The starting design is a 72-residue minibinder, two helices joined by a long loop, that lies across a mostly helical face of a DUF4890 domain-containing protein from Sphingobacteriaceae.

Target sequence: MKKYILSIALLLAVATGTFAQQVASAEERAKWLTENSTKGITLTPEQKSKIYAIGLERANAVDALRVEAGEGKKPDAVKMKAIIQKFDAGVSSILSDEQKATLKAKAEEAKAKKAAAGK

Starting binder: QKSLEELREELEDAFEDYQIKSLLYLFGSEDDDDDGDDAASAAEISDELVEAALKFDEALMDFLAAEAAAEQ

The binder's first helix runs from the target's Trp32, past Asp88, to the stretch around Ala107. Its second helix returns from the target's Lys81 and Met80, past Arg58, toward Trp32 and Arg29. Every structure and effect here is computed, and none rests on a binding measurement. Each design makes one swap in the parent, the best binder so far.

## Leu11→Asn

What does Leu11→Asn do in the first helix? Predicted binding stays about the same. Leucine rests against the target's Trp32, and the more polar asparagine does too, so this contact does not seem to require a hydrophobic side chain. The parent keeps leucine.

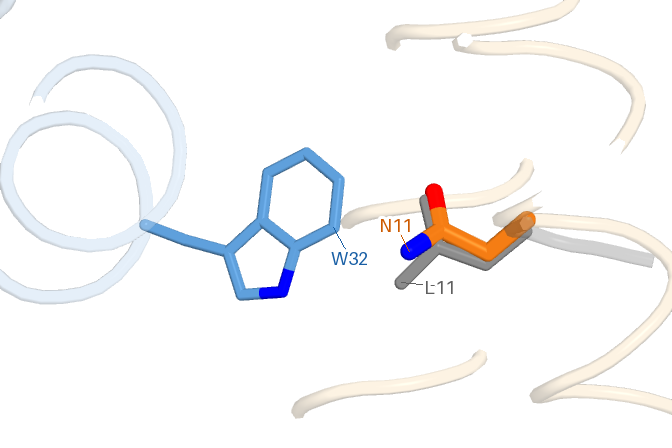
Leu11→Asn beside the target's Trp32, with the old side chain in gray, the new one in orange and the target in blue. Only one of the repeated predictions is pictured each time, with dashes for its possible hydrogen bonds; the discussion ignores those that don't recur across predictions.

## Tyr18→Arg

How does Tyr18→Arg fare, two turns further along? This design is predicted to bind worse, and the swap is dropped. Tyrosine hydrogen-bonds to the target's Arg58. Arginine forms a salt bridge with the target's Asp88 instead, but brings its positive charge close to Arg58. The repulsion and the lost hydrogen bond probably outweigh the new pairing.

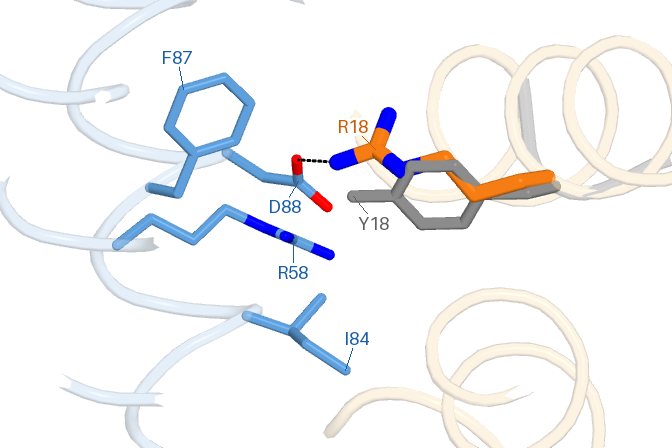
Tyr18→Arg with the target's Arg58, Ile84, Phe87 and Asp88.

## Leu23→Met

Does Leu23→Met matter, late in the first helix? The prediction hardly moves, so leucine stays. Both side chains lie against the target's Leu103 and Ala107, a nonpolar patch that apparently accepts flexible methionine as readily as branched leucine.

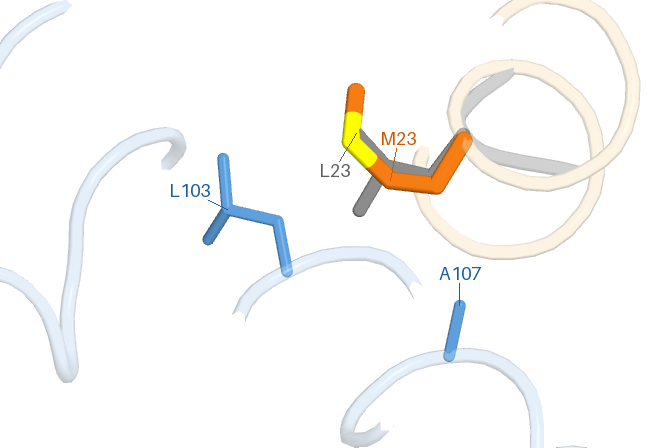
Leu23→Met beside the target's Leu103 and Ala107.

## Ala43→Leu

What about Ala43→Leu in the connecting loop? It is predicted to bind much like the parent, which is retained. Alanine only grazes the target's Gln85, and leucine finds no lasting partner, so its extra hydrophobic surface seems to go unused.

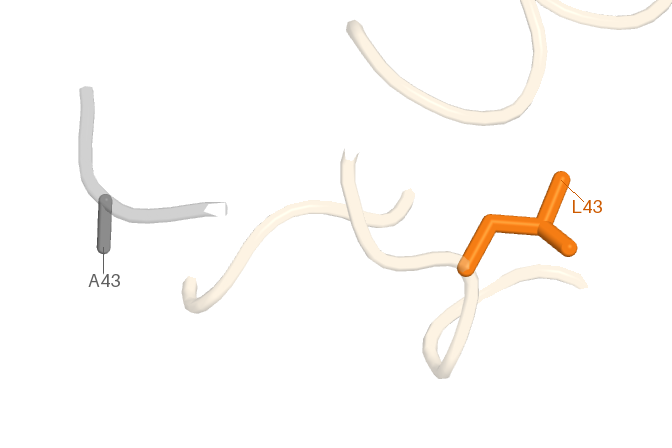
Ala43→Leu, with the old binder laid onto the new pose and no target residue near enough to draw.

## Leu54→Val

How does the second helix take Leu54→Val? Modelled binding is essentially unchanged, and the swap is not kept. Leucine touches the target's Lys74, Pro75 and Met80, while the shorter valine reaches only Met80. Changes elsewhere, including a salt bridge from the binder's Glu44 to the target's Lys81, may offset the loss.

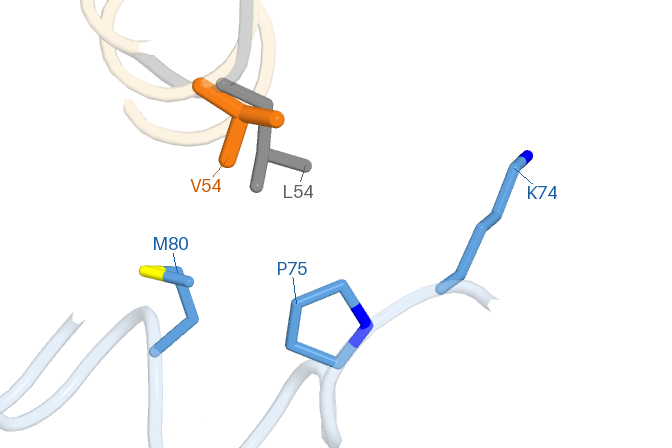
Leu54→Val with the target's Lys74, Pro75 and Met80.

## Phe56→Ile

What follows from Phe56→Ile, on the same helix? The design is predicted to bind far worse, so phenylalanine stays. Its ring sits against the target's Trp32 and Leu33, whereas isoleucine loses Trp32 and only brushes Leu33 and Arg58. Both residues are hydrophobic, which suggests that the ring's reach and flat shape are what count.

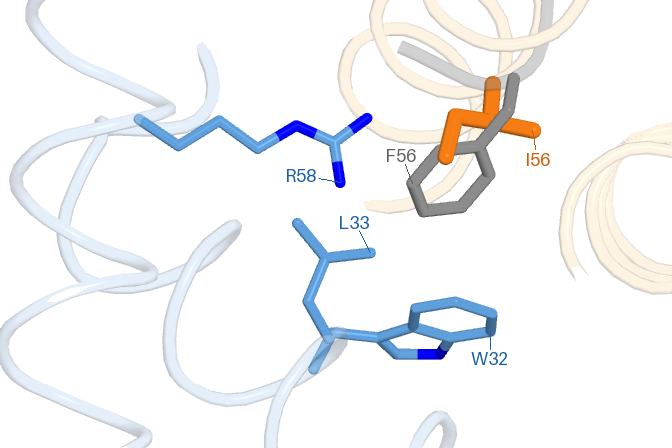
Phe56→Ile among the target's Trp32, Leu33 and Arg58.

## Ile20→Leu

Does moving a branch, as in Ile20→Leu, make a difference? Very little, by prediction, and the parent stands. This first-helix side chain trades the target's Ala110 for Ala107 while staying against Lys111, plausibly an even exchange of small nonpolar surfaces.

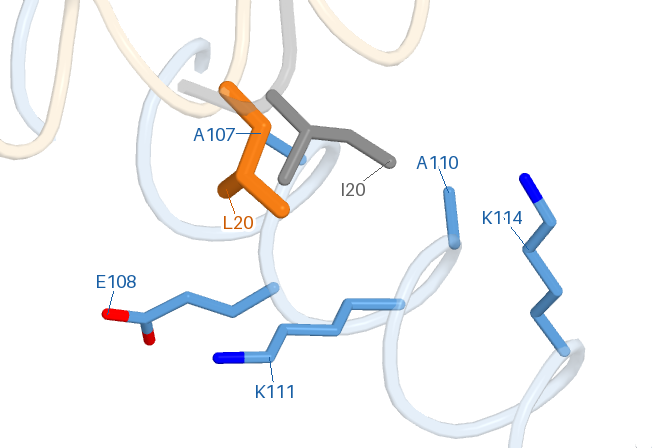
Ile20→Leu with the target's Ala107, Glu108, Ala110, Lys111 and Lys114.

## Leu49→Met

And Leu49→Met, early in the second helix? The two versions are predicted to bind about equally, so leucine remains. It skims the target's Asp88, and methionine skims Ile84 and Asp88. Neither appears to engage the surface closely enough to matter much.

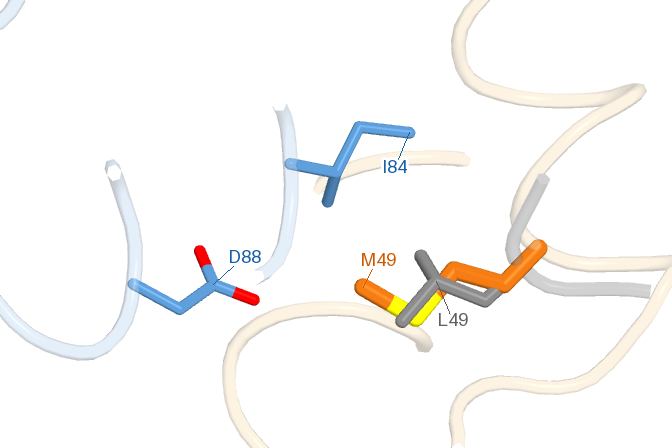
Leu49→Met near the target's Ile84 and Asp88.

## Asp57→Lys

What happens when Asp57→Lys reverses a charge in the second helix? The result is predicted to bind far worse and is discarded. Aspartate forms a salt bridge with the target's Arg58. Lysine gives that up and, although it touches the target's Val62 and Arg66, puts a positive charge near Arg29 and Arg66. Replacing attraction with repulsion in this arginine-rich patch is the likely cause.

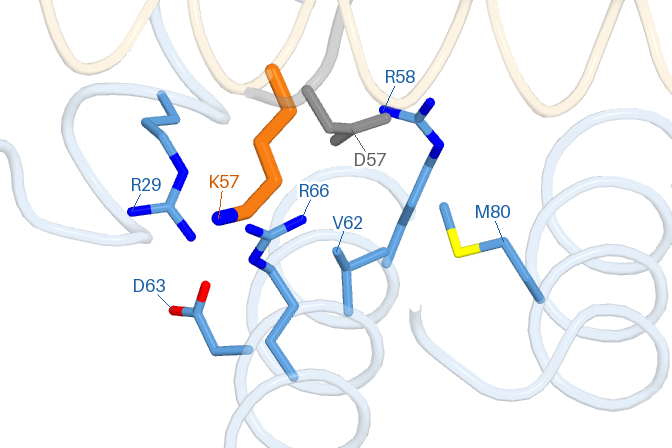
Asp57→Lys with the target's Arg29, Arg58, Val62, Asp63, Arg66 and Met80.

## Leu60→Gln

One turn on, how does Leu60→Gln compare? It comes out level in predicted binding, and the parent is unchanged. Leucine leans on the target's Arg29 and Trp32. Glutamine leaves Trp32 but stays against Arg29 and hydrogen-bonds to its backbone. That bond may compensate, as may a new contact between the binder's Leu64 and the target's Trp32.

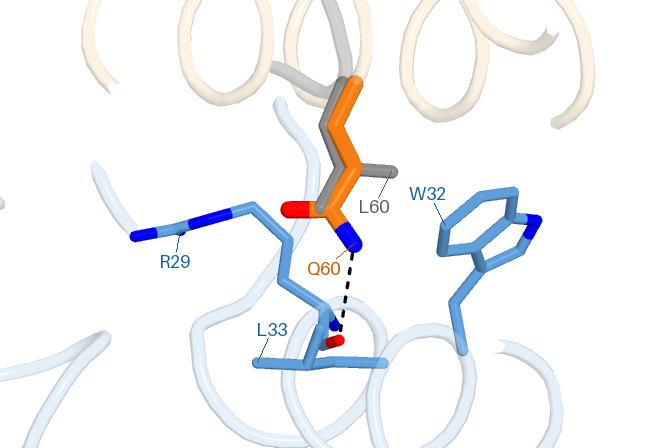
Leu60→Gln beside the target's Arg29, Trp32 and Leu33.

## Ala42→Leu

What does Ala42→Leu do to the loop's part in binding? No real change is predicted, so alanine stays. Its backbone hydrogen-bonds to the target's Gln85, while leucine has no consistent contact. The same bond disappears in several other neutral designs, which suggests that it contributes little.

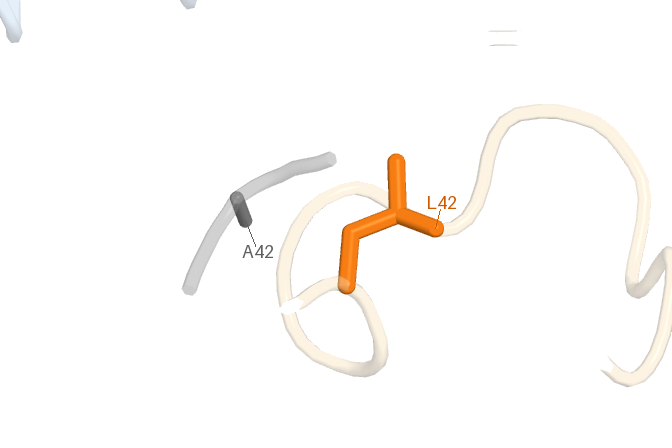
Ala42→Leu, with the old binder overlaid on the new pose and no target residue within drawing range.

## Phe15→Tyr

What comes of adding a hydroxyl to the first helix with Phe15→Tyr? This binder is predicted to bind worse, and phenylalanine is retained. Tyrosine keeps the ring's contacts with the target's Trp32, Asn36 and Ser37, adds Leu33, and hydrogen-bonds to the backbone of Asn36 and Ser37.

These local gains do not explain the result. Stripping water from the hydroxyl may be costly, or it may matter that the binder's loop loses contacts with the target's Lys81 and Gln85.

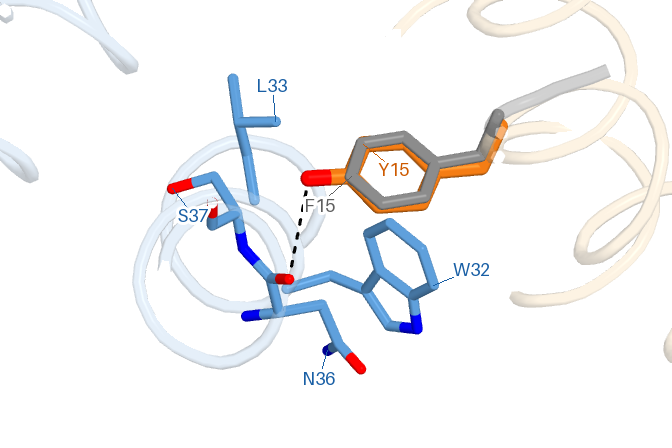
Phe15→Tyr among the target's Trp32, Leu33, Asn36 and Ser37.

## Leu54→Met

Back on the second helix, where does Leu54→Met land? It is predicted to bind about as well as the parent and is not adopted. Methionine holds on to the target's Pro75 and Met80 but loses Lys74. As with valine, giving up that contact seems to cost little.

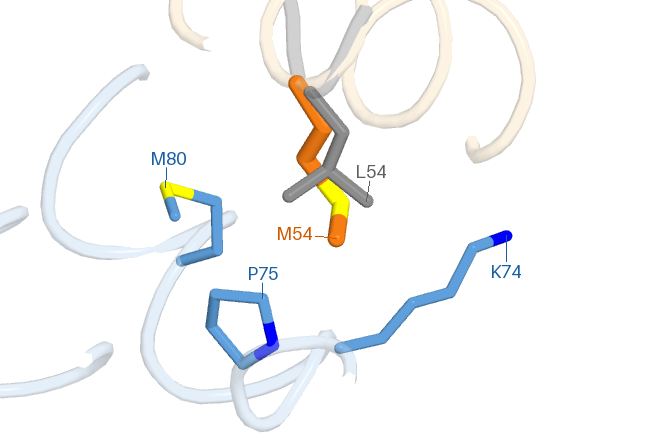
Leu54→Met with the target's Lys74, Pro75 and Met80.

## Leu54→Tyr

How about a ring at the same position, Leu54→Tyr? This design is predicted to bind better and becomes the parent. Tyrosine preserves leucine's contacts with the target's Lys74, Pro75 and Met80, and adds hydrogen bonds to the backbone of Pro75 and Ala77.

Where a loop enters a helix, as the target's does here, backbone groups are often free to take a partner. Leucine, valine and methionine have no hydroxyl to offer them, which may explain why those three fare alike.

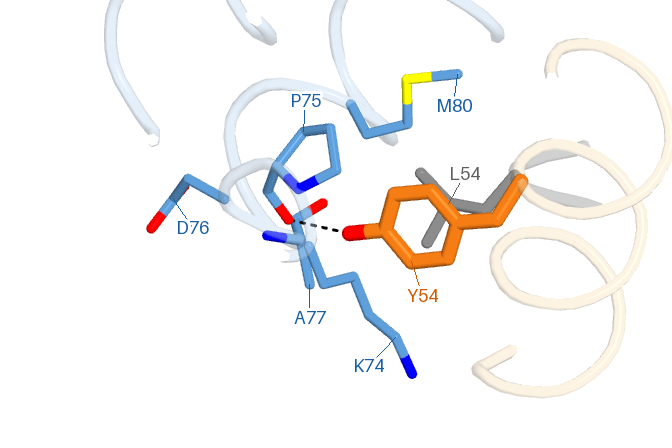
Leu54→Tyr with the target's Lys74, Pro75, Asp76, Ala77 and Met80.

## Tyr25→Arg

With the binder's Tyr54 in place, what does Tyr25→Arg do? Predicted binding improves, and both swaps carry forward. Near the end of the first helix, tyrosine makes only glancing contact with the target's Gln85 and Asp88. Arginine forms a salt bridge with Asp88, the probable source of the gain. Arginine at binder position 18 reaches the same partner, but there it also comes close to the target's Arg58.

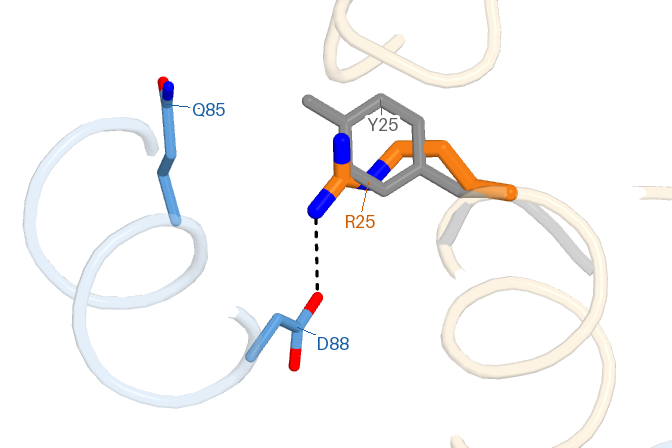
Tyr25→Arg beside the target's Gln85 and Asp88.

## Leu26→Arg

What about Leu26→Arg, right next door? It is predicted to bind worse than the new parent, so leucine stays. Leucine lies against the target's Asp88 and Ser92. Arginine bridges to Asp88 and touches Val91, but leaves Ser92. The binder's Phe27 also loses that serine, and its Leu24 loses the target's Glu108. With the binder's Arg25 already serving Asp88, another positive charge may add too little to repay the disturbed packing.

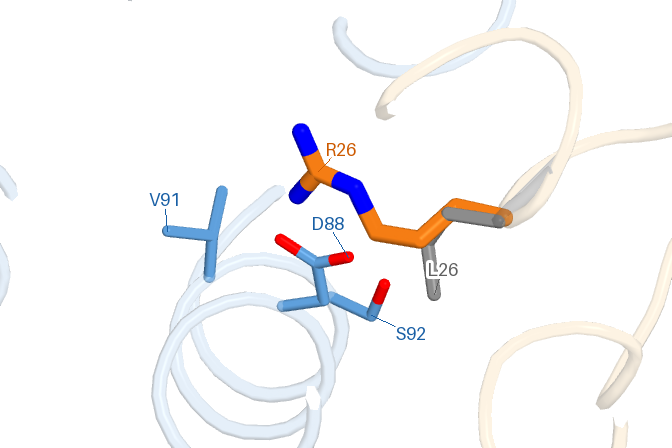
Leu26→Arg with the target's Asp88, Val91 and Ser92.

## What this target wants

The best design overall carries Tyr25→Arg + Leu54→Tyr. It is predicted to bind far better than the start, with a confidently modelled interface.

Final binder: QKSLEELREELEDAFEDYQIKSLLRLFGSEDDDDDGDDAASAAEISDELVEAAYKFDEALMDFLAAEAAAEQ

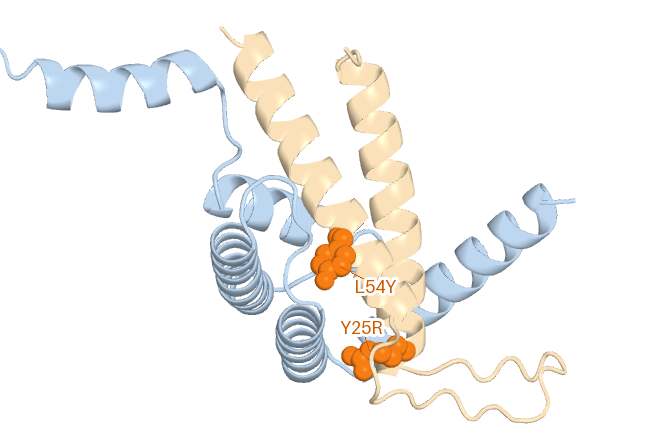
The final complex, with the target in pale blue, the binder in pale orange and the side chains from Tyr25→Arg + Leu54→Tyr as orange spheres.

The predictions favor phenylalanine at binder positions 15 and 56, against the target's Trp32. For the target's Arg58, they favor a hydrogen-bonding tyrosine at binder position 18 and an acidic residue at 57. Tyrosine suits position 54, where it reaches the target's backbone, and arginine suits 25, opposite the target's Asp88. Binder positions 11, 20, 23, 49 and 60 tolerate the swaps tried, while leucine at loop position 42 or 43 brings no predicted benefit.

The changes to avoid, by these predictions, are a positive charge at binder position 18 or 57, a second arginine at 26 beside Arg25, a hydroxyl on the ring at 15, and a smaller branched side chain in place of the ring at 56.